# Mutations in a minibinder against a Hydrogenothermaceae ribosomal-domain protein

Target, an eL8/eL30/eS12/Gadd45 ribosomal protein domain-containing protein: MEKTREIDPLQRKGGRGFYICLDCLNNKQRALKKVELSKEELLNKLEKQIINQIQLGWRSRLVKIGLEDTLMQIKKGKKGIAILAKDFSDRSKRKLFNVFNGKYFYFLTKEKLGKILGKQEVGVLFIPYNRFSLKLENLLNQYLTLKGGNSSCQN

Starting binder, 67 residues: QRNFTKEERKYLKKAYDEYSEEFEELFFNGTNEEMDKFLDKVKEKYKYLKENLPNDEVFEMFARFAQ

The two are predicted to dock like this:
Amino acid sequence: MEKTREIDPLQRKGGRGFYICLDCLNNKQRALKKVELSKEELLNKLEKQIINQIQLGWRSRLVKIGLEDTLMQIKKGKKGIAILAKDFSDRSKRKLFNVFNGKYFYFLTKEKLGKILGKQEVGVLFIPYNRFSLKLENLLNQYLTLKGGNSSCQN
Amino acid sequence: QRNFTKEERKYLKKAYDEYSEEFEELFFNGTNEEMDKFLDKVKEKYKYLKENLPNDEVFEMFARFAQ
């Protein structure tokens, strides 16, 4: 988690009074800009790490891609997490959630997920629970929480 | 999923036992490029793997062992 910097209160040299220090205001703006740049760098590192994990998981046969393969795994009784493209269609989401009641995460678009997996588009990934899915879940939680948006969702 | 013969599993397990720490570090924290360099290194030591199994199959079984 990125550290939030506190504004240094007005410095006083004895006595009581109120005034605004222009240097203190400028330093607060610099600190906020530094925090935002550090947040952006961490978000980029987390995103790249998640992408690397998805690619390795697909290569190792631990990740299933696409709605049909995902539904097949769930109908076989497999439990796991799902990763949905942000632009996964409402019709496809209804099909998935009719049978899937586990944790899920929104990550990238269909086009971007497709590109990292050597496909044109991928709307959904399914990862049965294992040591790999735990690592991926932790990364997704960190990334989405830091982004200030949706972390995990439960159907 | 690939079904490995008894002979293949023997050599894969032997290699995994030697390289498991480095494999797991790369698998959970690395990239495909780092993994391919690692797999090439393993195959330089384990001639059976180099001669009989493509990198993707060695990787798949190592990933299975790591679970």

The site combined a hydrophobic patch (target Leu56, Leu62 and Phe132) with a basic rim (target Arg59, Arg61, Arg131 and Lys135). The binder met it with helices 1, 2 and 4 and its C-terminal residue. All structures and outcomes here are a model's predictions, unverified by experiment.

Each variant was compared with the parent sequence, meaning the best design up to then. Mutated positions are always the binder's.

## Glutamate in place of Phe28

Phe28, in helix 1, packed against target Arg131 and Lys135, and its backbone hydrogen-bonded to Gln53 and Lys135. Glutamate here was predicted to weaken the interaction. It formed a salt bridge with Lys135, but the packing disappeared, as did binder Asn29's bond to that lysine. The ring was probably worth more than an exposed charge pair.

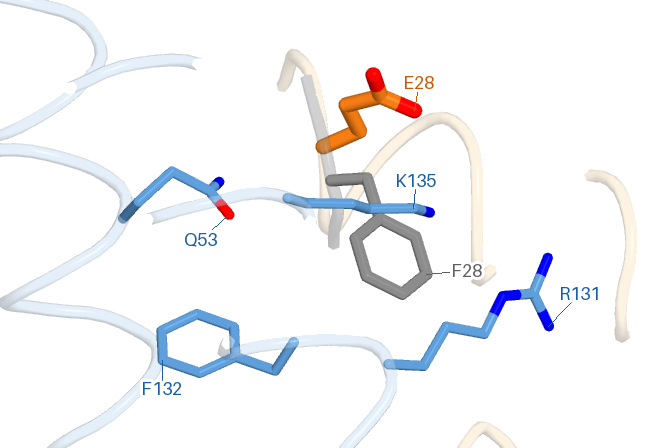
Glutamate in place of Phe28 near target Arg131 and Lys135, with the old side chain gray, the new one orange and target residues blue. These views use one predicted model apiece and draw its polar contacts as dashes; some don't hold up in repeat predictions, and the text doesn't count them.

## Methionine in place of Glu24, tyrosine in place of Phe27

In helix 1, Glu24 formed a salt bridge with target Arg131, while Phe27 lay on the hydrophobic patch. With both mutations, binding was expected to be much poorer. Met24 merely packed against Arg131. Tyr27 hydrogen-bonded to target Ser60 but left both leucines, so either mutation could have contributed.

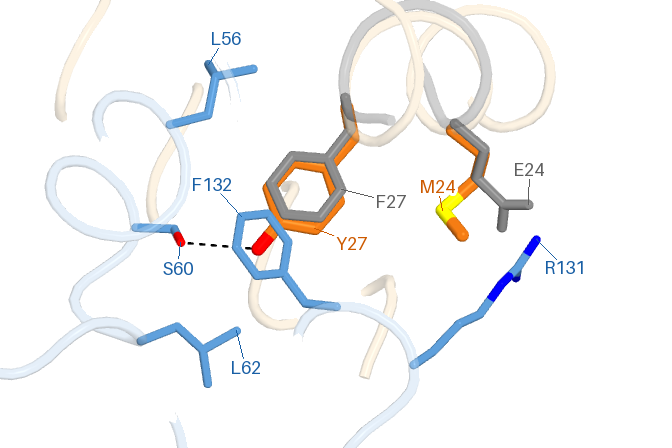
Methionine at 24 and tyrosine at 27, with target Leu56, Ser60, Leu62, Arg131 and Phe132.

## Glutamine in place of Phe28, glutamate in place of Ala66

Phe28 rested on target Arg131 and Lys135, and the backbone of Ala66, in helix 4, bonded to Arg131. The model strongly disfavoured this variant. Glu66 added a salt bridge to Arg131, but Gln28 kept only a backbone bond to target Gln53. Losing the ring again plausibly hurt, though Glu66's effect could not be separated.

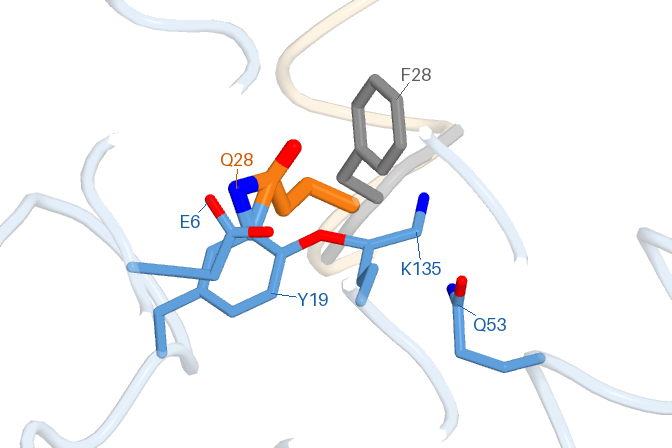
Glutamine in place of Phe28 near target Gln53 and Lys135, with the old binder overlaid on the new pose.

## Alanine in place of Asp36, valine in place of Ala66

Asp36, in helix 2, paired with target Arg59, and Ala66 held Arg131 through its backbone. This variant appeared likely to bind far less tightly than the parent sequence. The model could not place it reliably, leaving the lost salt bridge as only a suspect.

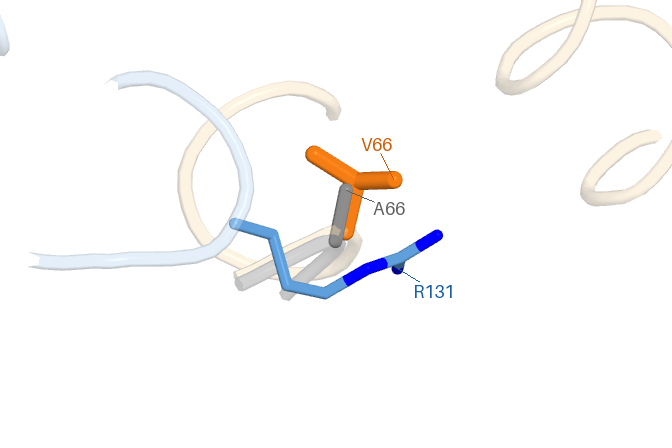
Valine in place of Ala66, beside target Arg131.

## Methionine in place of Glu24

This time Glu24, the salt-bridge partner of target Arg131, changed alone. Methionine greatly weakened the predicted interaction. It only grazed Arg131, and binder Gln67 lost its bonds to the backbone of Arg131 and Phe132. The charge pair may have steadied this whole edge of the site.

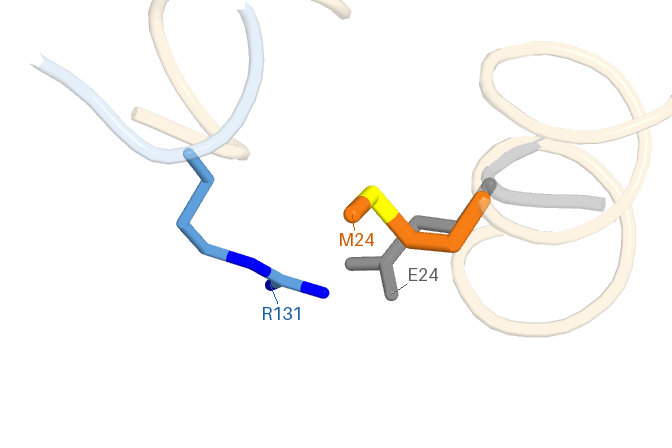
Methionine in place of Glu24, beside target Arg131.

## Tyrosine in place of Gly30

Gly30, in the loop after helix 1, made only glancing contact with target Asn52 and Leu56. With tyrosine, modelled binding was poorer. The unchanged contacts offered no explanation, although glycine allows backbone angles that other residues find costly.

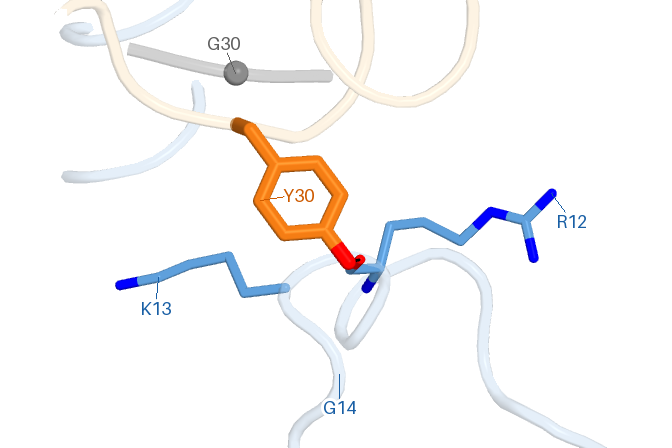
Tyrosine in place of Gly30, with target Arg12, Lys13 and Gly14.

## Leucine in place of Phe27, valine in place of Ala66

Phe27 covered target Leu56, Leu62 and Phe132, and Ala66 bonded to Arg131. The predicted interaction was essentially unaffected, and the parent sequence stayed. Leu27 kept Leu62 and Phe132, while binder Met35 took up Leu56, perhaps compensating. Val66 hardly reached Arg131. Its tolerance here pointed, without proof, to Ala36 as the earlier problem.

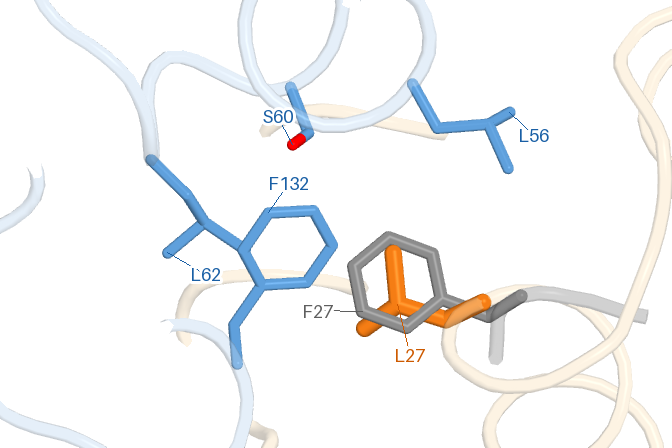
Leucine in place of Phe27, with target Leu56, Ser60, Leu62 and Phe132.

## Arginine in place of Phe59

Phe59, in helix 4, packed against target Leu56, Arg59 and Ser60. Taken alone, arginine was expected to bind far less tightly, and no dependable pose emerged. A positive charge between a leucine and the target's own arginine was probably a poor fit.

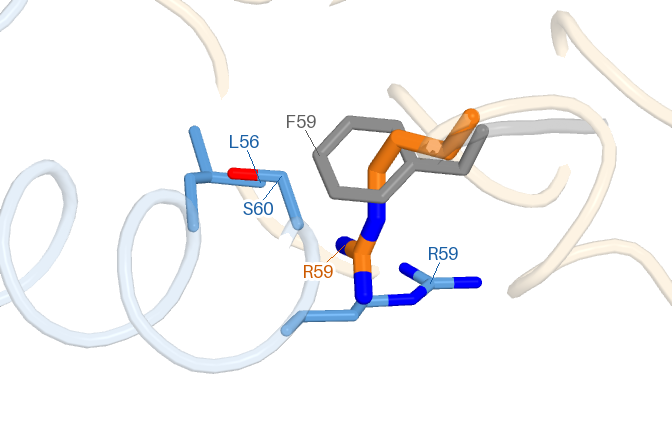
Arginine in place of Phe59, overlaid on the earlier design's pose beside target Leu56, Arg59 and Ser60.

## Tyrosine in place of Ala63

Ala63, in helix 4, only brushed target Ser60 and Leu62. Tyrosine sharply weakened the predicted interaction and left the binder's placement uncertain. There may have been no room for a ring.

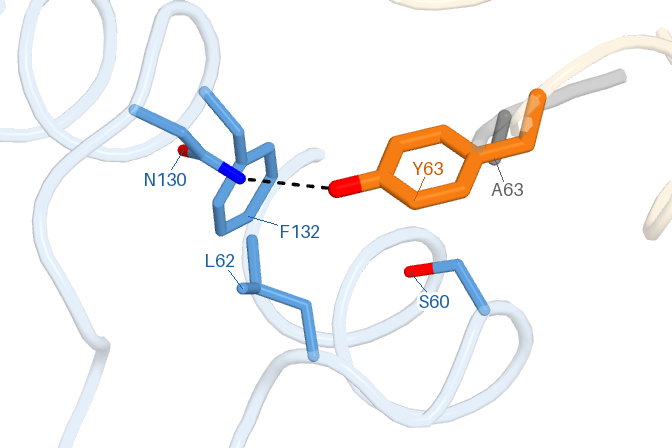
Tyrosine in place of Ala63, with target Ser60, Leu62, Asn130 and Phe132.

## Threonine in place of Phe59

Phe59's ring lay across target Leu56, Arg59 and Ser60. With threonine, binding was expected to be comparable, and the parent sequence was retained. Thr59 made little contact, but binder Phe27 reached Ser60 and Met35 reached Leu56. These neighbours apparently covered for the ring.

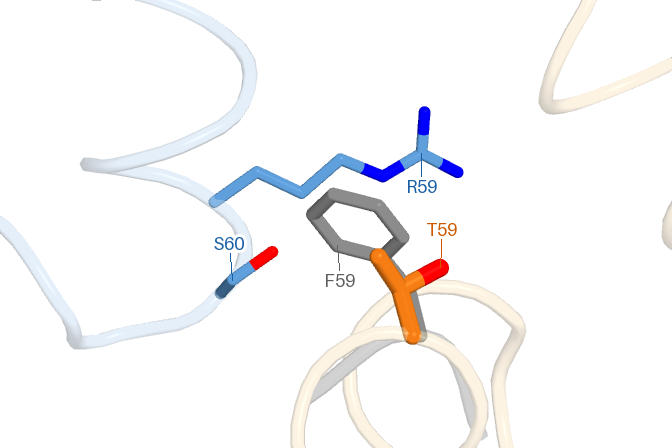
Threonine in place of Phe59 near target Arg59 and Ser60, with the old binder overlaid on the new pose.

## Valine in place of Asn32, asparagine in place of Gln67

Asn32, in helix 2, touched target Leu56 and hydrogen-bonded to Arg59. The terminal Gln67 packed against target Leu62 and Asn130 and bonded to the backbone of Arg131 and Phe132. The model favoured this variant, which became the parent sequence.

Val32 packed against target Gln55, Leu56 and Arg59, while Asn67 left Leu62 but kept both backbone bonds. Binder Phe28 also reached Phe132, and Met35 reached Leu56. Fuller hydrophobic coverage may have helped, though neither mutation was tested alone.

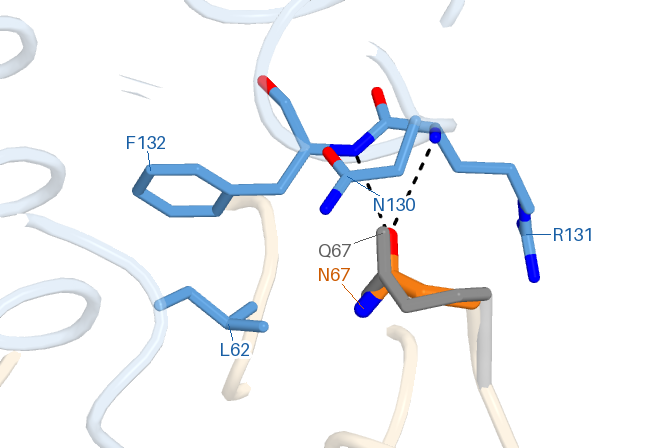
Asparagine in place of Gln67 near target Asn130, Arg131 and Phe132, with the old binder overlaid on the new pose.

## Histidine in place of Glu34, phenylalanine in place of Asn67

Glu34, in helix 2, had no lasting target contact, whereas Asn67 bonded to the target backbone. This variant was predicted to bind far less tightly. His34 likewise made no steady contact, and Phe67 traded the hydrogen bonds for packing on target Leu62, Arg131 and Phe132. That trade was the likelier cause.

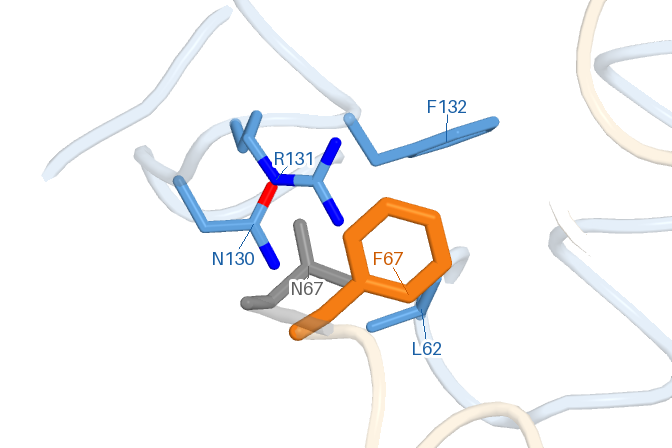
Phenylalanine in place of Asn67, with target Leu62, Asn130, Arg131 and Phe132.

## Aspartate in place of Glu60

Glu60, in helix 4, packed against target Arg61. Aspartate greatly weakened the modelled interaction. It gained a salt bridge to Arg61, but binder Asn67 lost its contact with Asn130 and its bond to Arg131. The shorter side chain may have drawn the helix out of position.

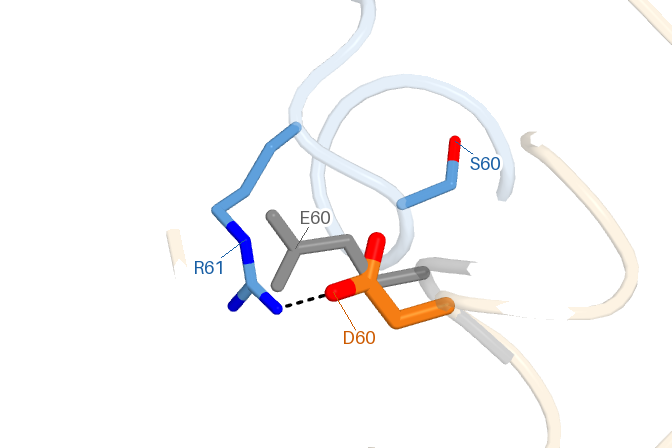
Aspartate in place of Glu60, with target Ser60 and Arg61.

## Methionine in place of Phe59

Phe59 had been resting on target Leu56, Arg59 and Ser60. With methionine, predicted binding was better, and the mutation joined the parent sequence.

Met59 kept Leu56 and Arg59, while binder Phe27 took over Ser60. The backbones of binder Gly30 and Val32 gained bonds to target Gln49 and Asn52, respectively, although Phe28 lost its bond to Gln53. A flexible hydrophobic chain perhaps let the binder settle while preserving packing that threonine had given up.

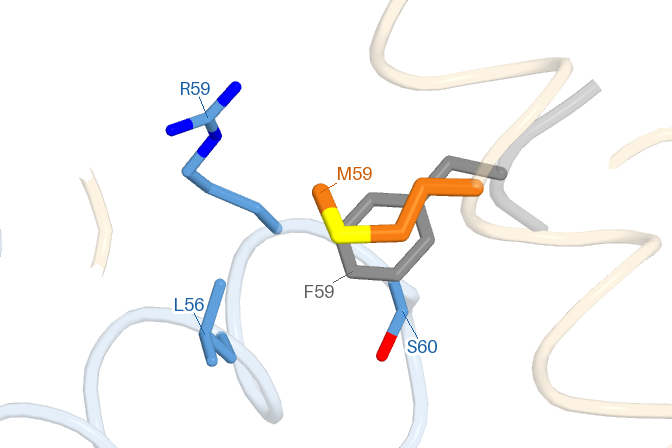
Methionine in place of Phe59, with target Leu56, Arg59 and Ser60.

## Arginine in place of Glu60

Glu60 now lay against target Ser60 and Arg61. Reversing its charge left the computed interaction about the same, and glutamate stayed. Arginine packed against the same residues, suggesting, alongside the aspartate result, that length mattered more than charge.

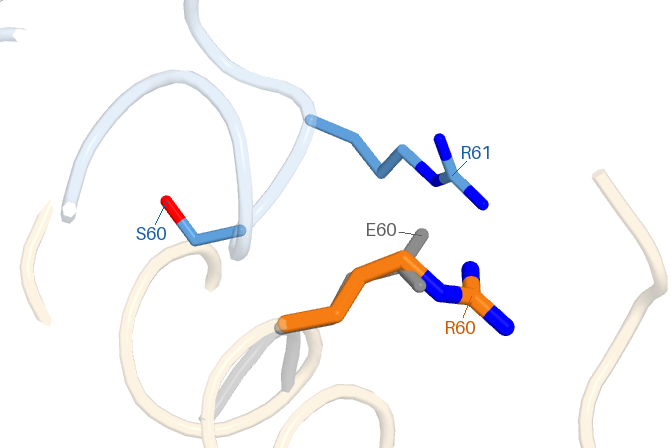
Arginine in place of Glu60, with target Ser60 and Arg61.

## Phenylalanine in place of Leu26

Leu26, in helix 1, scarcely touched target Leu56. The phenylalanine variant was expected to bind about as tightly as the parent sequence and was not adopted. The ring stayed equally peripheral, which probably explained the indifference.

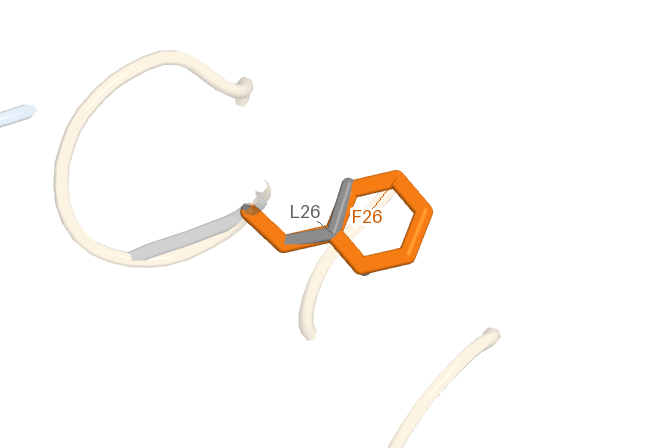
Phenylalanine in place of Leu26, with no target residue close enough to draw.

## Leucine in place of Asn29, histidine in place of Asn67

Asn29, in helix 1, hydrogen-bonded to target Lys135, and Asn67 to the backbone of Arg131 and Phe132. Together the mutations greatly weakened the predicted interaction. All those bonds vanished, along with binder Phe28's bond to Lys135. Leu29 gained a backbone bond to target Arg12, and His67 kept only Asn130. Losses at either position could have been responsible.

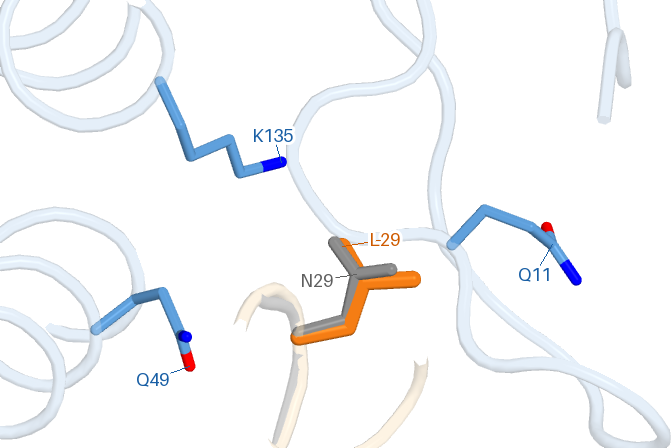
Leucine in place of Asn29 with target Gln11, Gln49 and Lys135, and the old binder overlaid on the new pose.

## Tyrosine in place of Phe28, asparagine in place of Val32

Phe28 packed against target Arg131, Phe132 and Lys135, and Val32 against Gln55 and Leu56. With both changed, binding was expected to be poorer. Tyr28 kept the packing but lost the backbone bond to Lys135. Asn32 hydrogen-bonded to target Asn52, Gln55 and Arg59, perhaps gaining little because these groups must first shed water. Neither mutation's share was isolated.

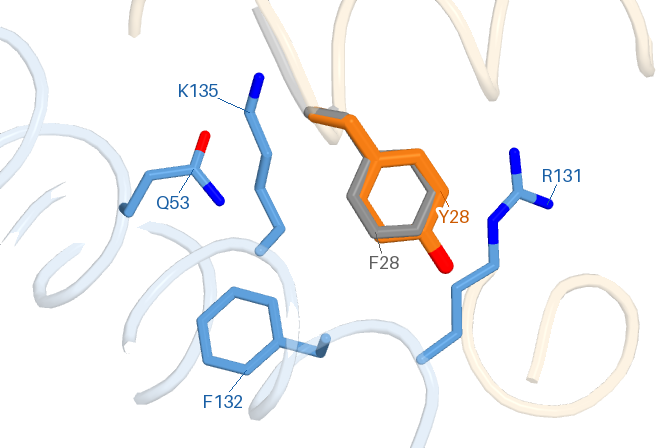
Tyrosine in place of Phe28, with target Gln53, Arg131, Phe132 and Lys135.

## Leucine in place of Glu24

Glu24 still formed its salt bridge with target Arg131. The model disfavoured leucine, which made little contact with the arginine, while binder Gly30 lost its bond to target Gln49. As with methionine, a hydrophobic side chain seemed unable to replace the charge pair.

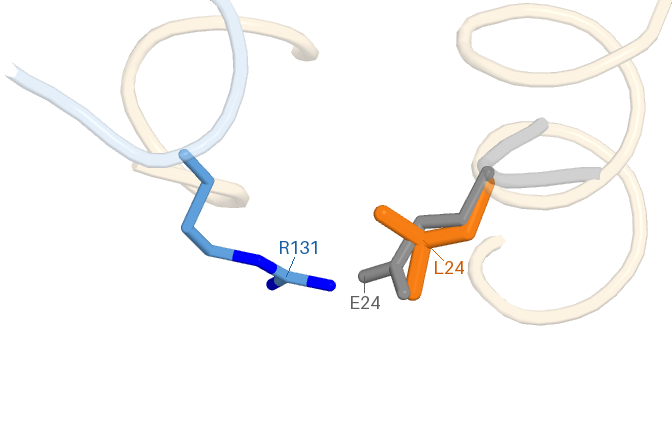
Leucine in place of Glu24, beside target Arg131.

## What the predictions favour against this target

The best design carried valine in place of Asn32, methionine in place of Phe59 and asparagine in place of Gln67. It was predicted to bind far better than the starting binder, with a confidently modelled interface.

Final sequence: QRNFTKEERKYLKKAYDEYSEEFEELFFNGTVEEMDKFLDKVKEKYKYLKENLPNDEVMEMFARFAN

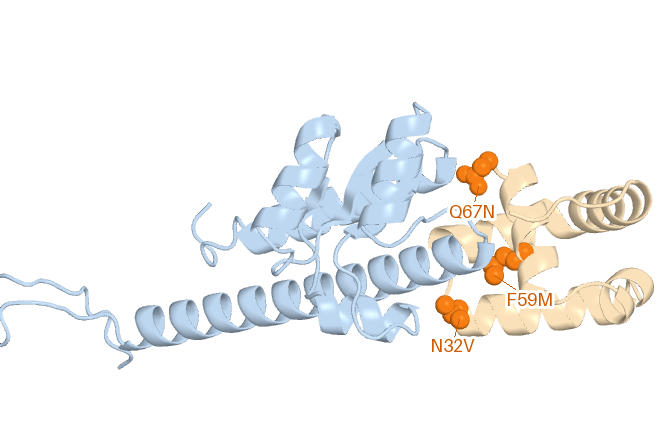
The final complex, with the target pale blue, the binder pale orange and side chains that differ from the start as orange spheres.

The predictions favoured a hydrophobic centre, with binder Phe27, Val32, Met35 and Met59 around target Leu56, and Phe28 against Arg131, Phe132 and Lys135. At the rim, they favoured an acid at binder position 24 for target Arg131, and the best design kept Asp36 and Asp56 for Arg59 and Asn29 for Lys135. Position 67 appeared to need an amide that bonded to the target backbone, and position 60 a long side chain of either charge.

The model disfavoured hydrophobic residues at binder position 24, arginine at 59, aspartate at 60 and tyrosine at 30 or 63. Variants lacking the ring at 28 or carrying one at 67 also fared worse. None of the variants that gave a mutated residue a new salt bridge improved predicted binding, and each lost existing packing or hydrogen bonds.